User: The target is bacterial dTDP-4-dehydrorhamnose 3,5-epimerase.

Target sequence: MIEGVILAPLKRISVTKGDIFYALKSSDAVYSGFGEAYFSEIHPKEIKGWKRHKRMTLNIIPVNGAIGFVLYDNRPGSSTYGEFEHIVLSRNNNYQRLTVPPGLWMAFYCASNDTAMLMDIIPEPHDPDEADRLDLSAIKYDFI

Starting minibinder: SREARERALRERLASLEREVEGYRSRVAAVERSAAEYAKSERDPEEFRNILELEDKHFVQNVGQKLERYLEALRAAAQ

Backbone model:
């Protein structure tokens, strides 16, 4: 596991009229404050990335379908420097939250047949200067 | 020194072996519970597809770690 990355099982409670999917509580250790929450879609055969946050910790929850994440650790001094990690999030199978510390390069793709959706909960409002971006080809990785 | 380099490489290799064994254990656990998991989940085709993705990417990531360890060995031998 890349240093600082956390996968946490989330509760799913069976209810007759529709299940309850827990996402994030202010009492969770990974919670670092609330600034913004947003949904991001990813269509089949598409890949978003690479993106790196300079200071924000991300808490990512699968909302629909399945999303594959690839993390690349290029942080100076990390115990996992130079490593890649792959994680699939799905609401329907092994429902988990992904926590991504700042400094990691992240890309994600649709791992389901139909458009997938994630929710990202971040501790500060969106700031275009807080993130770096690279073309997908800038970090060599085989997504398919 | 040669001895220090060899010791460091042995430790890296042992770490990779533990990672591979951890992966084998996780796959075996998922396979044992697959029928129970499929009963409780609404998309068994998605579950199988996720397992295939996890296997493919694990193999790629282990290969990349091995290449890095070999590169470190070559650099230490210079």
């Amino acid at each position: 596991m890349i240093e600082g990355v956390i996968l946490a099982p989330l509760k799913r409670i069976s209810v007759t009229k529709g299940d309850i999917f827990y996402a994030l509580k202010s009492s969770d250790a990974v919670y670092s404050g609330f600034g913004e929450a947003y949904f991001s879609e990813i269509h089949p055969k598409e890949i978003k990335g690479w993106k790196r946050h300079k200071r924000m910790t991300l808490n990512i929850i699968p909302v629909n379908g399945a999303i594959g994440f690839v993390l690349y650790d290029n942080r100076p001094g990390s115990s996992t420097y130079g490593e890649f990690e792959h994680i699939v999030l799905s609401r329907n199978n092994n429902y988990q939250r992904l926590t991504v510390p700042p400094g990691l390069w992240m890309a994600f793709y649709c791992a389901s047949n139909d458009t997938a959706m994630l929710m990202d909960i971040i501790p500060e409002p969106h700031d275009p200067d807080e993130a770096d971006r690279l073309d997908l080809s800038a970090i060599k990785y085989d997504f398919i | 020194s040669r001895e220090a380099r060899e010791r460091a490489l042995r430790e890296r290799l042992a770490s990779l072996e533990r990672e591979v064994e951890g992966y084998r254990s996780r796959v075996a656990a998922v396979e044992r519970s697959a029928a129970e998991y499929a009963k409780s989940e609404r998309d068994p085709e998605e579950f199988r597809n996720i397992l295939e993705l996890e296997d493919k990417h694990f193999v790629q990531n282990v290969g990349q770690k091995l290449e890095r360890y070999l590169e470190a060995l070559r650099a230490a031998a210079q």

Advisor: All structures and binding outcomes discussed here are computed, not measured.

User: What does I50→F + L53→K + E54→K + K65→R do to the binder? I50 rests on target V88, L53 on A111, E54 grazes H86, and K65 forms a salt bridge with E83.

Advisor: It brings a large predicted loss, so the starting sequence remains the working design. The candidate cannot be placed reliably on the target. A bulky ring and a charge may both fit poorly against the small nonpolar V88 and A111.

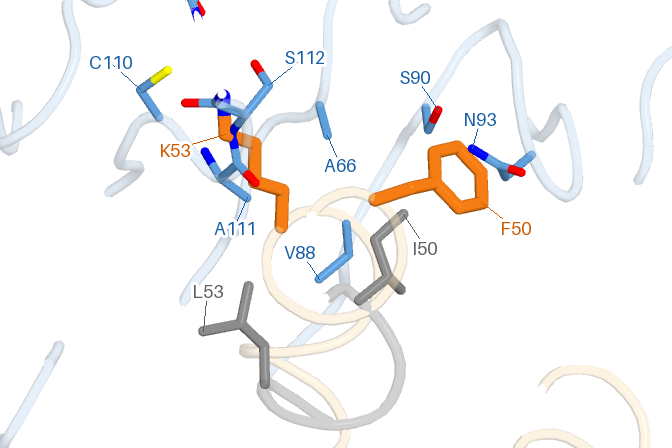
Binder L53→K and I50→F are overlaid on the earlier pose near target V88 and A111, with old side chains gray, new ones orange and target residues blue. Dashes in these pictures mark polar contacts in a single prediction; only those that persist from model to model count as bonds in the text.

User: And K56→R + N61→L + R68→N? Binder K56 and R68 hydrogen-bond to the target backbone at I144 and Y81, while N61 bonds to Y141 and touches F84.

Advisor: This is predicted to impair binding, and its pose is uncertain. Leucine cannot make the Y141 bond, and asparagine is probably too short to reach Y81.

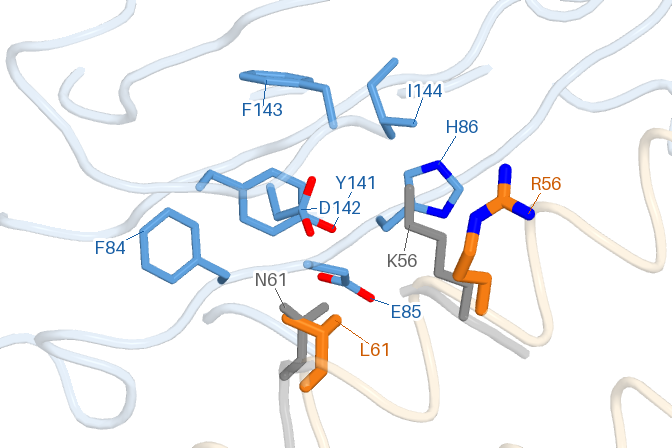
Binder N61→L and K56→R appear beside target F84, Y141 and I144.

User: What about R5→E + F47→A + N49→R? Of these, only F47 has a steady contact, with target N93.

Advisor: Predicted binding is essentially unchanged, so the working design stays. E5 makes no lasting contact, A47 skims N93, and R49 brushes target A111, S112 and N113. Binder E41 also leaves N93. The ring at 47 appears dispensable.

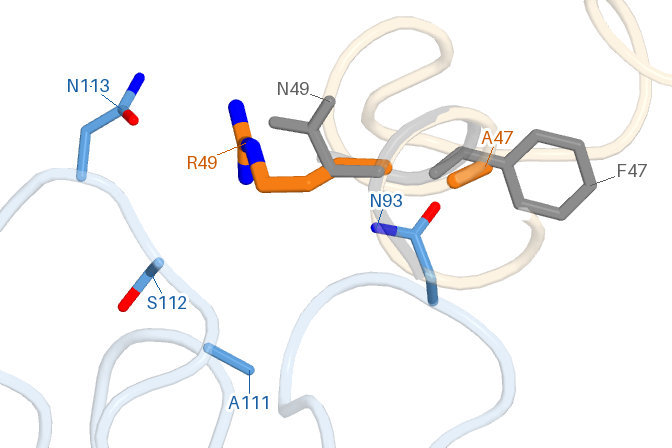
Binder N49→R and F47→A are shown with target N93, A111 and N113.

User: How does E45→S + Q60→L + N61→M fare? E45 has no stable partner, Q60 lies against target Y141 and bonds to the D142 backbone, and N61 bonds to Y141.

Advisor: The predicted effect is strongly negative, with no trustworthy pose. Replacing both amides with nonpolar side chains removes their hydrogen bonds, which may leave the target's polar groups unsatisfied.

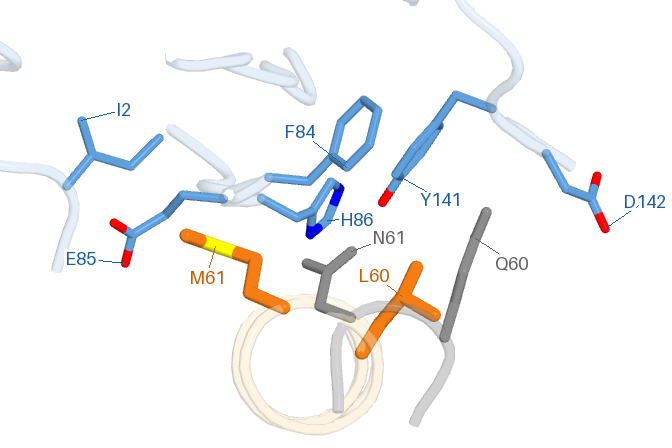
Binder N61→M and Q60→L are overlaid on the earlier pose near target F84, Y141 and D142.

User: Consider E46→M + I50→W + L53→M. E46 touches target A66 and hydrogen-bonds to S90 and N93, while I50 and L53 cover V88 and A111.

Advisor: The candidate is predicted to impair binding severely, and its placement is unclear. Methionine cannot replace the glutamate's bonds, and tryptophan may be too large for the space over V88.

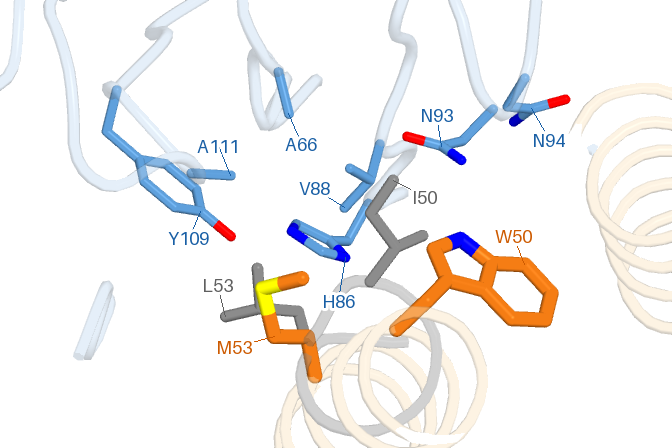
Binder L53→M and I50→W are drawn against target A66, V88 and A111.

User: What happens with Y37→F + E41→M + F47→N + R68→W? Y37 has no regular contact, E41 and F47 lean on target N93, and R68 bonds to the Y81 backbone beside G82.

Advisor: The predicted loss is large, and no dependable pose emerges. Losing the arginine's backbone bond is one plausible cause, though the substitutions cannot be separated.

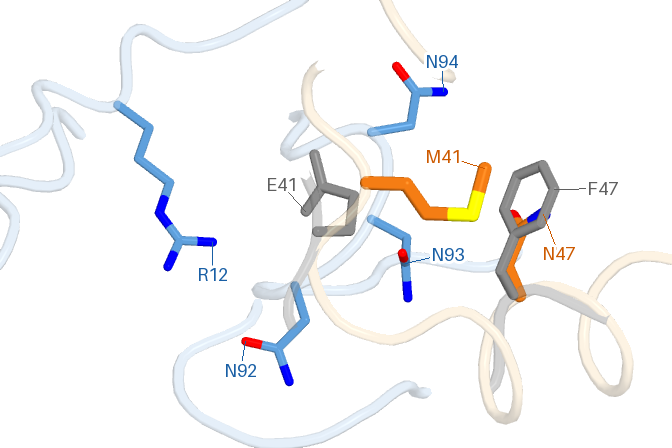
Binder E41→M and F47→N sit near target R12, N92 and N93.

User: And E41→R + I50→M + H57→L + Q64→L? E41, I50 and Q64 touch target N93, V88 and F84. H57 nestles among H86, Y141 and F143, bonding to Y109, Y141 and the F143 backbone.

Advisor: The predicted effect is sharply negative, with the binder's position unresolved. H57→L is the leading suspect, since histidine offers both a flat ring for packing and nitrogens for hydrogen bonding, and leucine has neither.

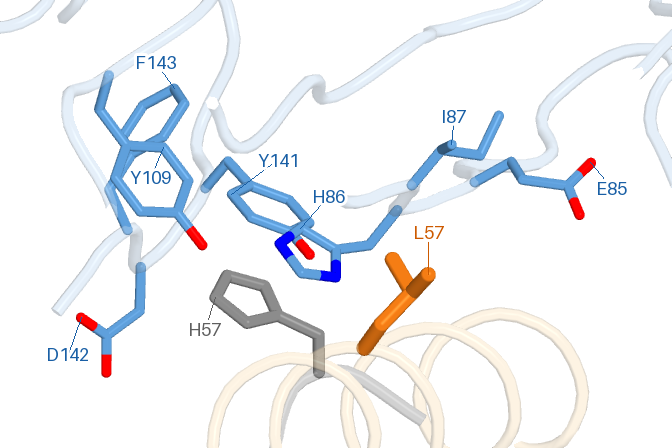
Binder H57→L is overlaid on the earlier pose among target H86, Y109, Y141 and F143.

User: What of E45→M + E46→S + L53→F + R68→Y? E45 is free of steady contacts, E46 bonds to target S90 and N93, L53 meets A111, and R68 bonds to the Y81 backbone.

Advisor: A large predicted loss follows, without a credible pose. Serine is polar but probably too short to bridge S90 and N93, and the new rings may fit poorly.

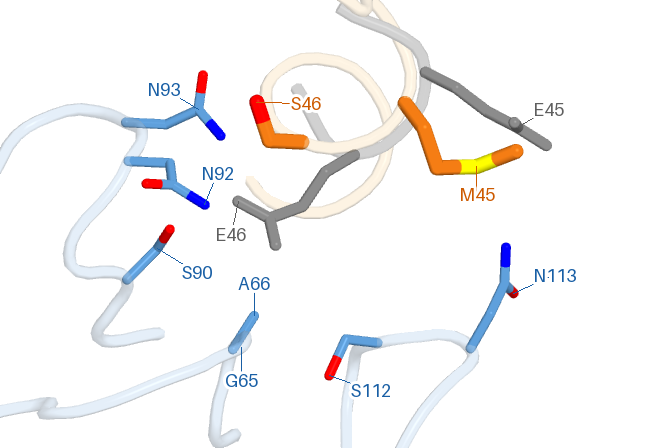
Binder E46→S and E45→M are overlaid on the earlier pose beside target A66, S90 and N93.

User: How about E45→Q + E46→L + K56→P + Q64→I? E45 has no firm contact, E46 bonds to target S90 and N93, K56 bonds to the I144 backbone, and Q64 rests on F84.

Advisor: This is predicted to impair binding greatly, and no pose is convincing. Besides the hydrogen bonds forfeited at 46 and 56, a proline in the middle of the second helix is likely to distort it.

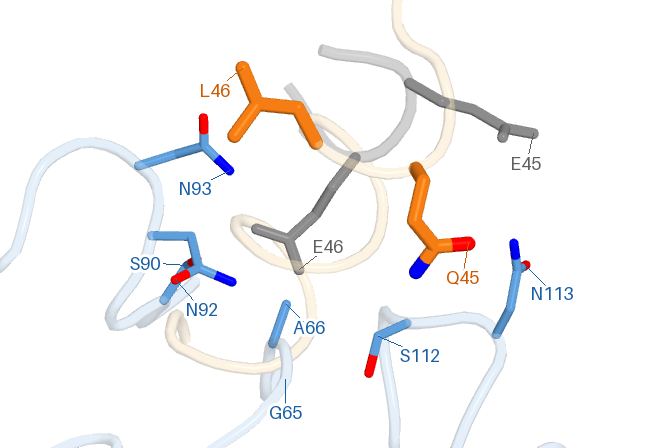
Binder E46→L and E45→Q are overlaid on the earlier pose near target S90, N92 and N93.

User: What does R12→L + R42→K + N49→R do? Binder R12 and N49 lack steady contacts, and binder R42 lies near the target's own R12, a like charge.

Advisor: It gives a large predicted gain and becomes the working design. R49 lies against target A111 and bonds to its backbone, while L12 and K42 have no steady partners. In the first helix, binder S15 now bonds to target E83, and R18 pairs with E83 and touches T80. Binder E41 and F47 ease away from target N93, and N61 from F84.

Relief of the charge repulsion may contribute. N49→R also appeared in the neutral candidate, so it cannot simply take the credit.

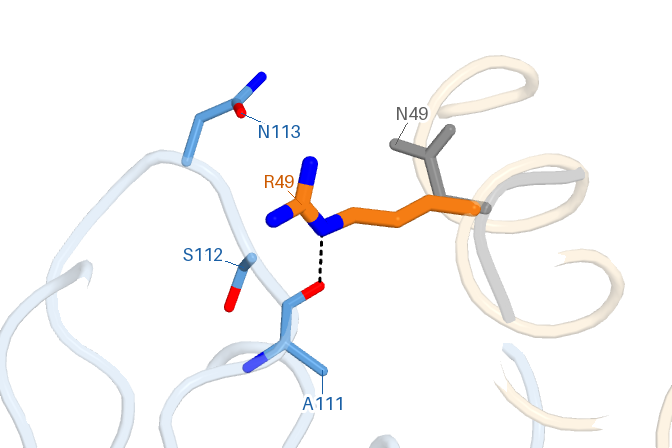
Binder N49→R is shown beside target A111, S112 and N113.

User: From there, what about R18→F + R49→S + K56→Y + Q60→V? R18 pairs with target E83, and the others bond to the target backbone at A111, I144 and D142.

Advisor: The predicted effect is heavily negative, leaving no reliable pose. Long polar side chains give way to short or aromatic ones, probably breaking several anchors together.

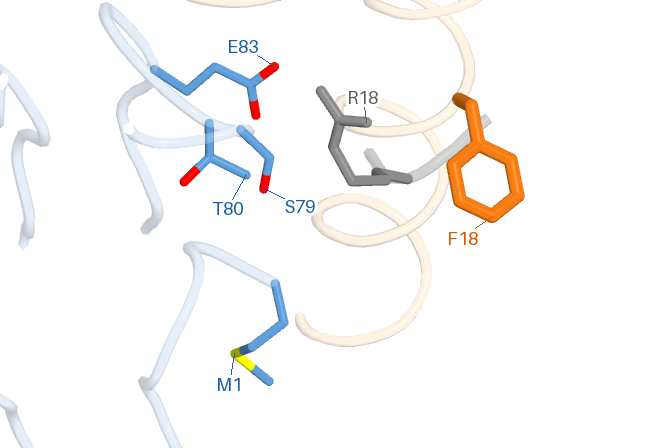
Binder R18→F is overlaid on the earlier pose near target T80 and E83.

User: And R18→K + R26→K + S33→H + L53→I? R18 pairs with target E83. R26 pairs with E85, bonds to the H86 backbone and touches I87. S33 meets N93, and L53 covers V88, Y109 and A111.

Advisor: Despite several conservative substitutions, the predicted loss is large. K18 loses its contacts, K26 keeps only the backbone bond, and I53 retains only A111. H33 adds a bond to the target N94 backbone, but binder V30, Y37 and E46 lose packing. Lysine and isoleucine may lack the reach of the residues they replace.

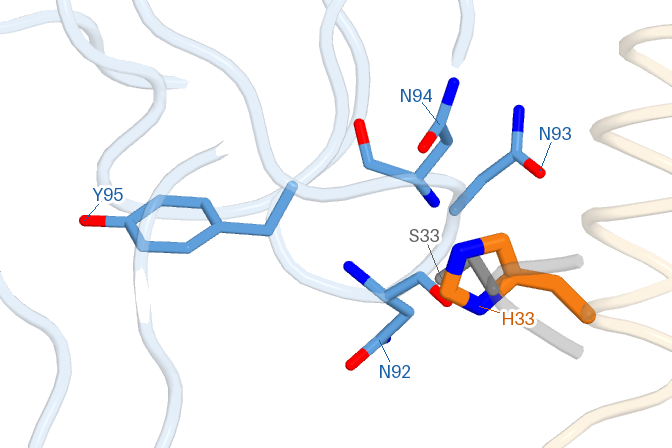
Binder S33→H appears with target N92, N93 and N94.

User: What comes of L12→Y + Y37→W + F47→A + Q64→L? L12 has no steady contact, Y37 lies on target R12 and bonds to its backbone, F47 grazes N93, and Q64 touches F84.

Advisor: This is predicted to improve binding and becomes the working design. W37 spreads over target R12 and S14, A47 rests on N93, and L64 contacts both F84 and Y141. Y12 finds no steady partner, while binder E54 loses packing on target V88 and R68 a bond to G82.

A broad ring suits arginine's flat end, and leucine suits aromatic neighbors, so both may help. Q64→L also belonged to the losing H57→L candidate, which suggests the trouble there lay elsewhere.

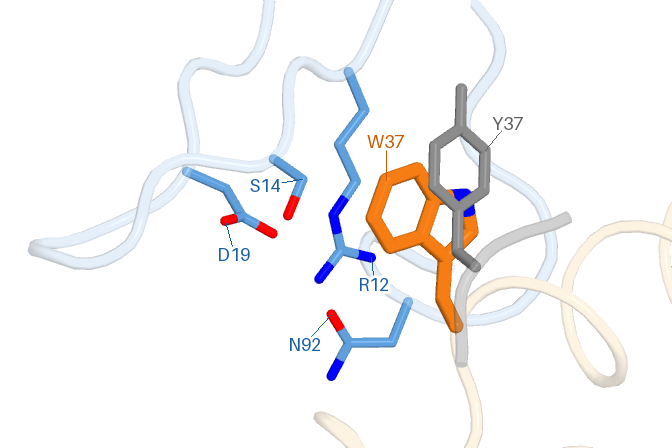
Binder Y37→W is drawn against target R12 and S14.

User: How does W37→N + R49→Q + N61→M compare? W37 covers target R12 and S14, R49 now only brushes A111 and N113, and N61 bonds to Y141.

Advisor: It is a predicted loss, so the working design stands. N37 bonds to target R12 and the N92 backbone, Q49 stays peripheral, and M61 lies along F84, E85 and H86. Binder R68 gains a salt bridge to E83, while R26 loses its bridge to E85. The new contacts apparently fail to make up for the lost ones, including the ring packing and the Y141 bond.

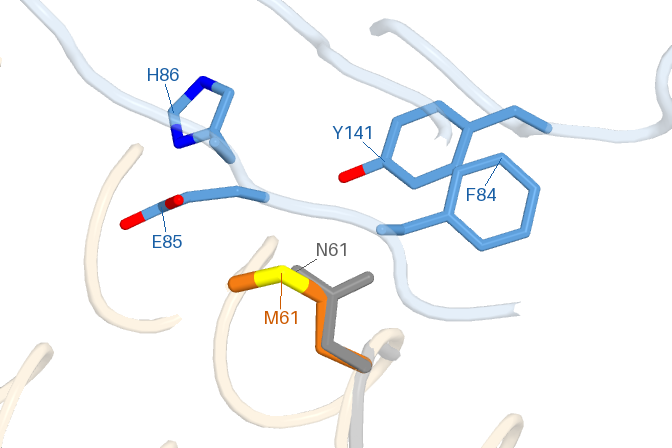
Binder N61→M is shown with target F84, E85, H86 and Y141.

User: What about R18→A alone? R18 touches target T80 and forms a salt bridge with E83.

Advisor: Predicted binding holds about level, and the working design keeps R18. Alanine makes no steady contact, but binder R68 takes up a bridge with E83, possibly compensating. This suggests the earlier losses involving R18 owed more to the accompanying substitutions.

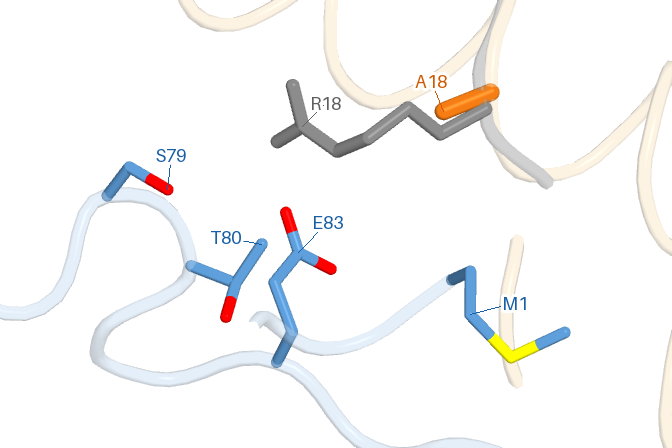
Binder R18→A sits near target T80 and E83.

User: And P44→K? This proline, early in the second helix, has no steady target contact.

Advisor: The predicted effect is positive, and the working design adopts it. K44 has no steady contact either, but binder K42 now pairs with target D114, D43 bonds to N92, and S33 shifts its backbone partner from N92 to N93. The benefit seems indirect, perhaps because removing a rigid proline lets its neighbors settle.

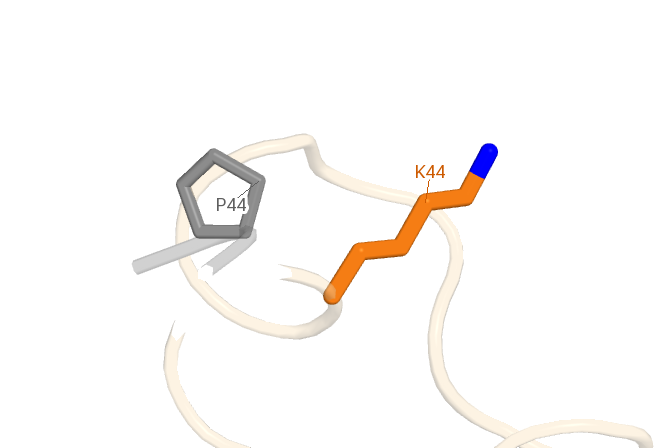
Binder P44→K is shown with no target residue close enough to draw.

User: What does V30→L + K42→F + E46→K + K56→D do? V30 touches target N94, K42 pairs with D114, E46 bonds to S90 and N93, and K56 bonds to the I144 backbone.

Advisor: It is predicted to impair binding substantially, and its pose is doubtful. Phenylalanine cannot form the salt bridge, and the charge reversals at 46 and 56 probably disrupt their hydrogen bonds.

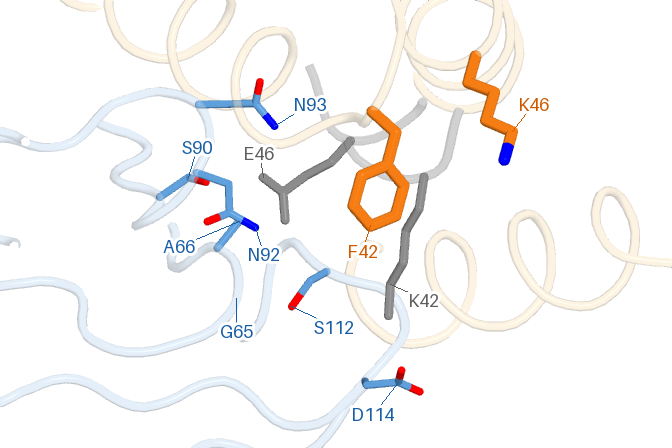
Binder E46→K and K42→F are overlaid on the earlier pose near target S90, N93 and D114.

User: Which design comes out best, and what does this target want?

Advisor: The P44→K candidate does, with a large predicted gain over the start and a confidently modelled interface. It carries R12→Y + Y37→W + R42→K + P44→K + F47→A + N49→R + Q64→L.

Its sequence: SREARERALREYLASLEREVEGYRSRVAAVERSAAEWAKSEKDKEEARRILELEDKHFVQNVGLKLERYLEALRAAAQ

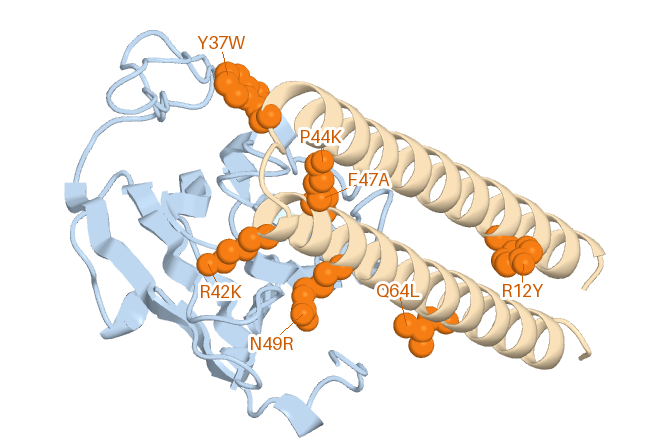
The final complex has the target in pale blue, the binder in pale orange and side chains differing from the start as orange spheres.

Most substitutions came in groups, so individual roles are largely inferred. The predictions favor a second helix centered on H57, which both packs and hydrogen-bonds among target Y109, Y141 and F143. Around it they favor polar side chains with the right reach: E46 for target S90 and N93, K56 and Q60 for the backbone at I144 and D142, N61 for Y141, and R68 for the Y81 backbone. Medium nonpolar residues suit the other patches, with I50 on target A66 and V88, L53 on Y109 and A111, and L64 on F84 and Y141.

In the first helix, they favor R26 toward target E85 and a broad ring at 37 against target R12. Binder K42 and K65 complement target D114 and E83, and lysine is preferred to proline at 44. Alanine is tolerated at 18 and 47.

The predictions argue against bulky rings at 50 or 53, proline in mid-helix, charge reversals at 46 or 56, and trading the hydrogen-bonding residues at 46, 57, 60 and 61 for nonpolar ones.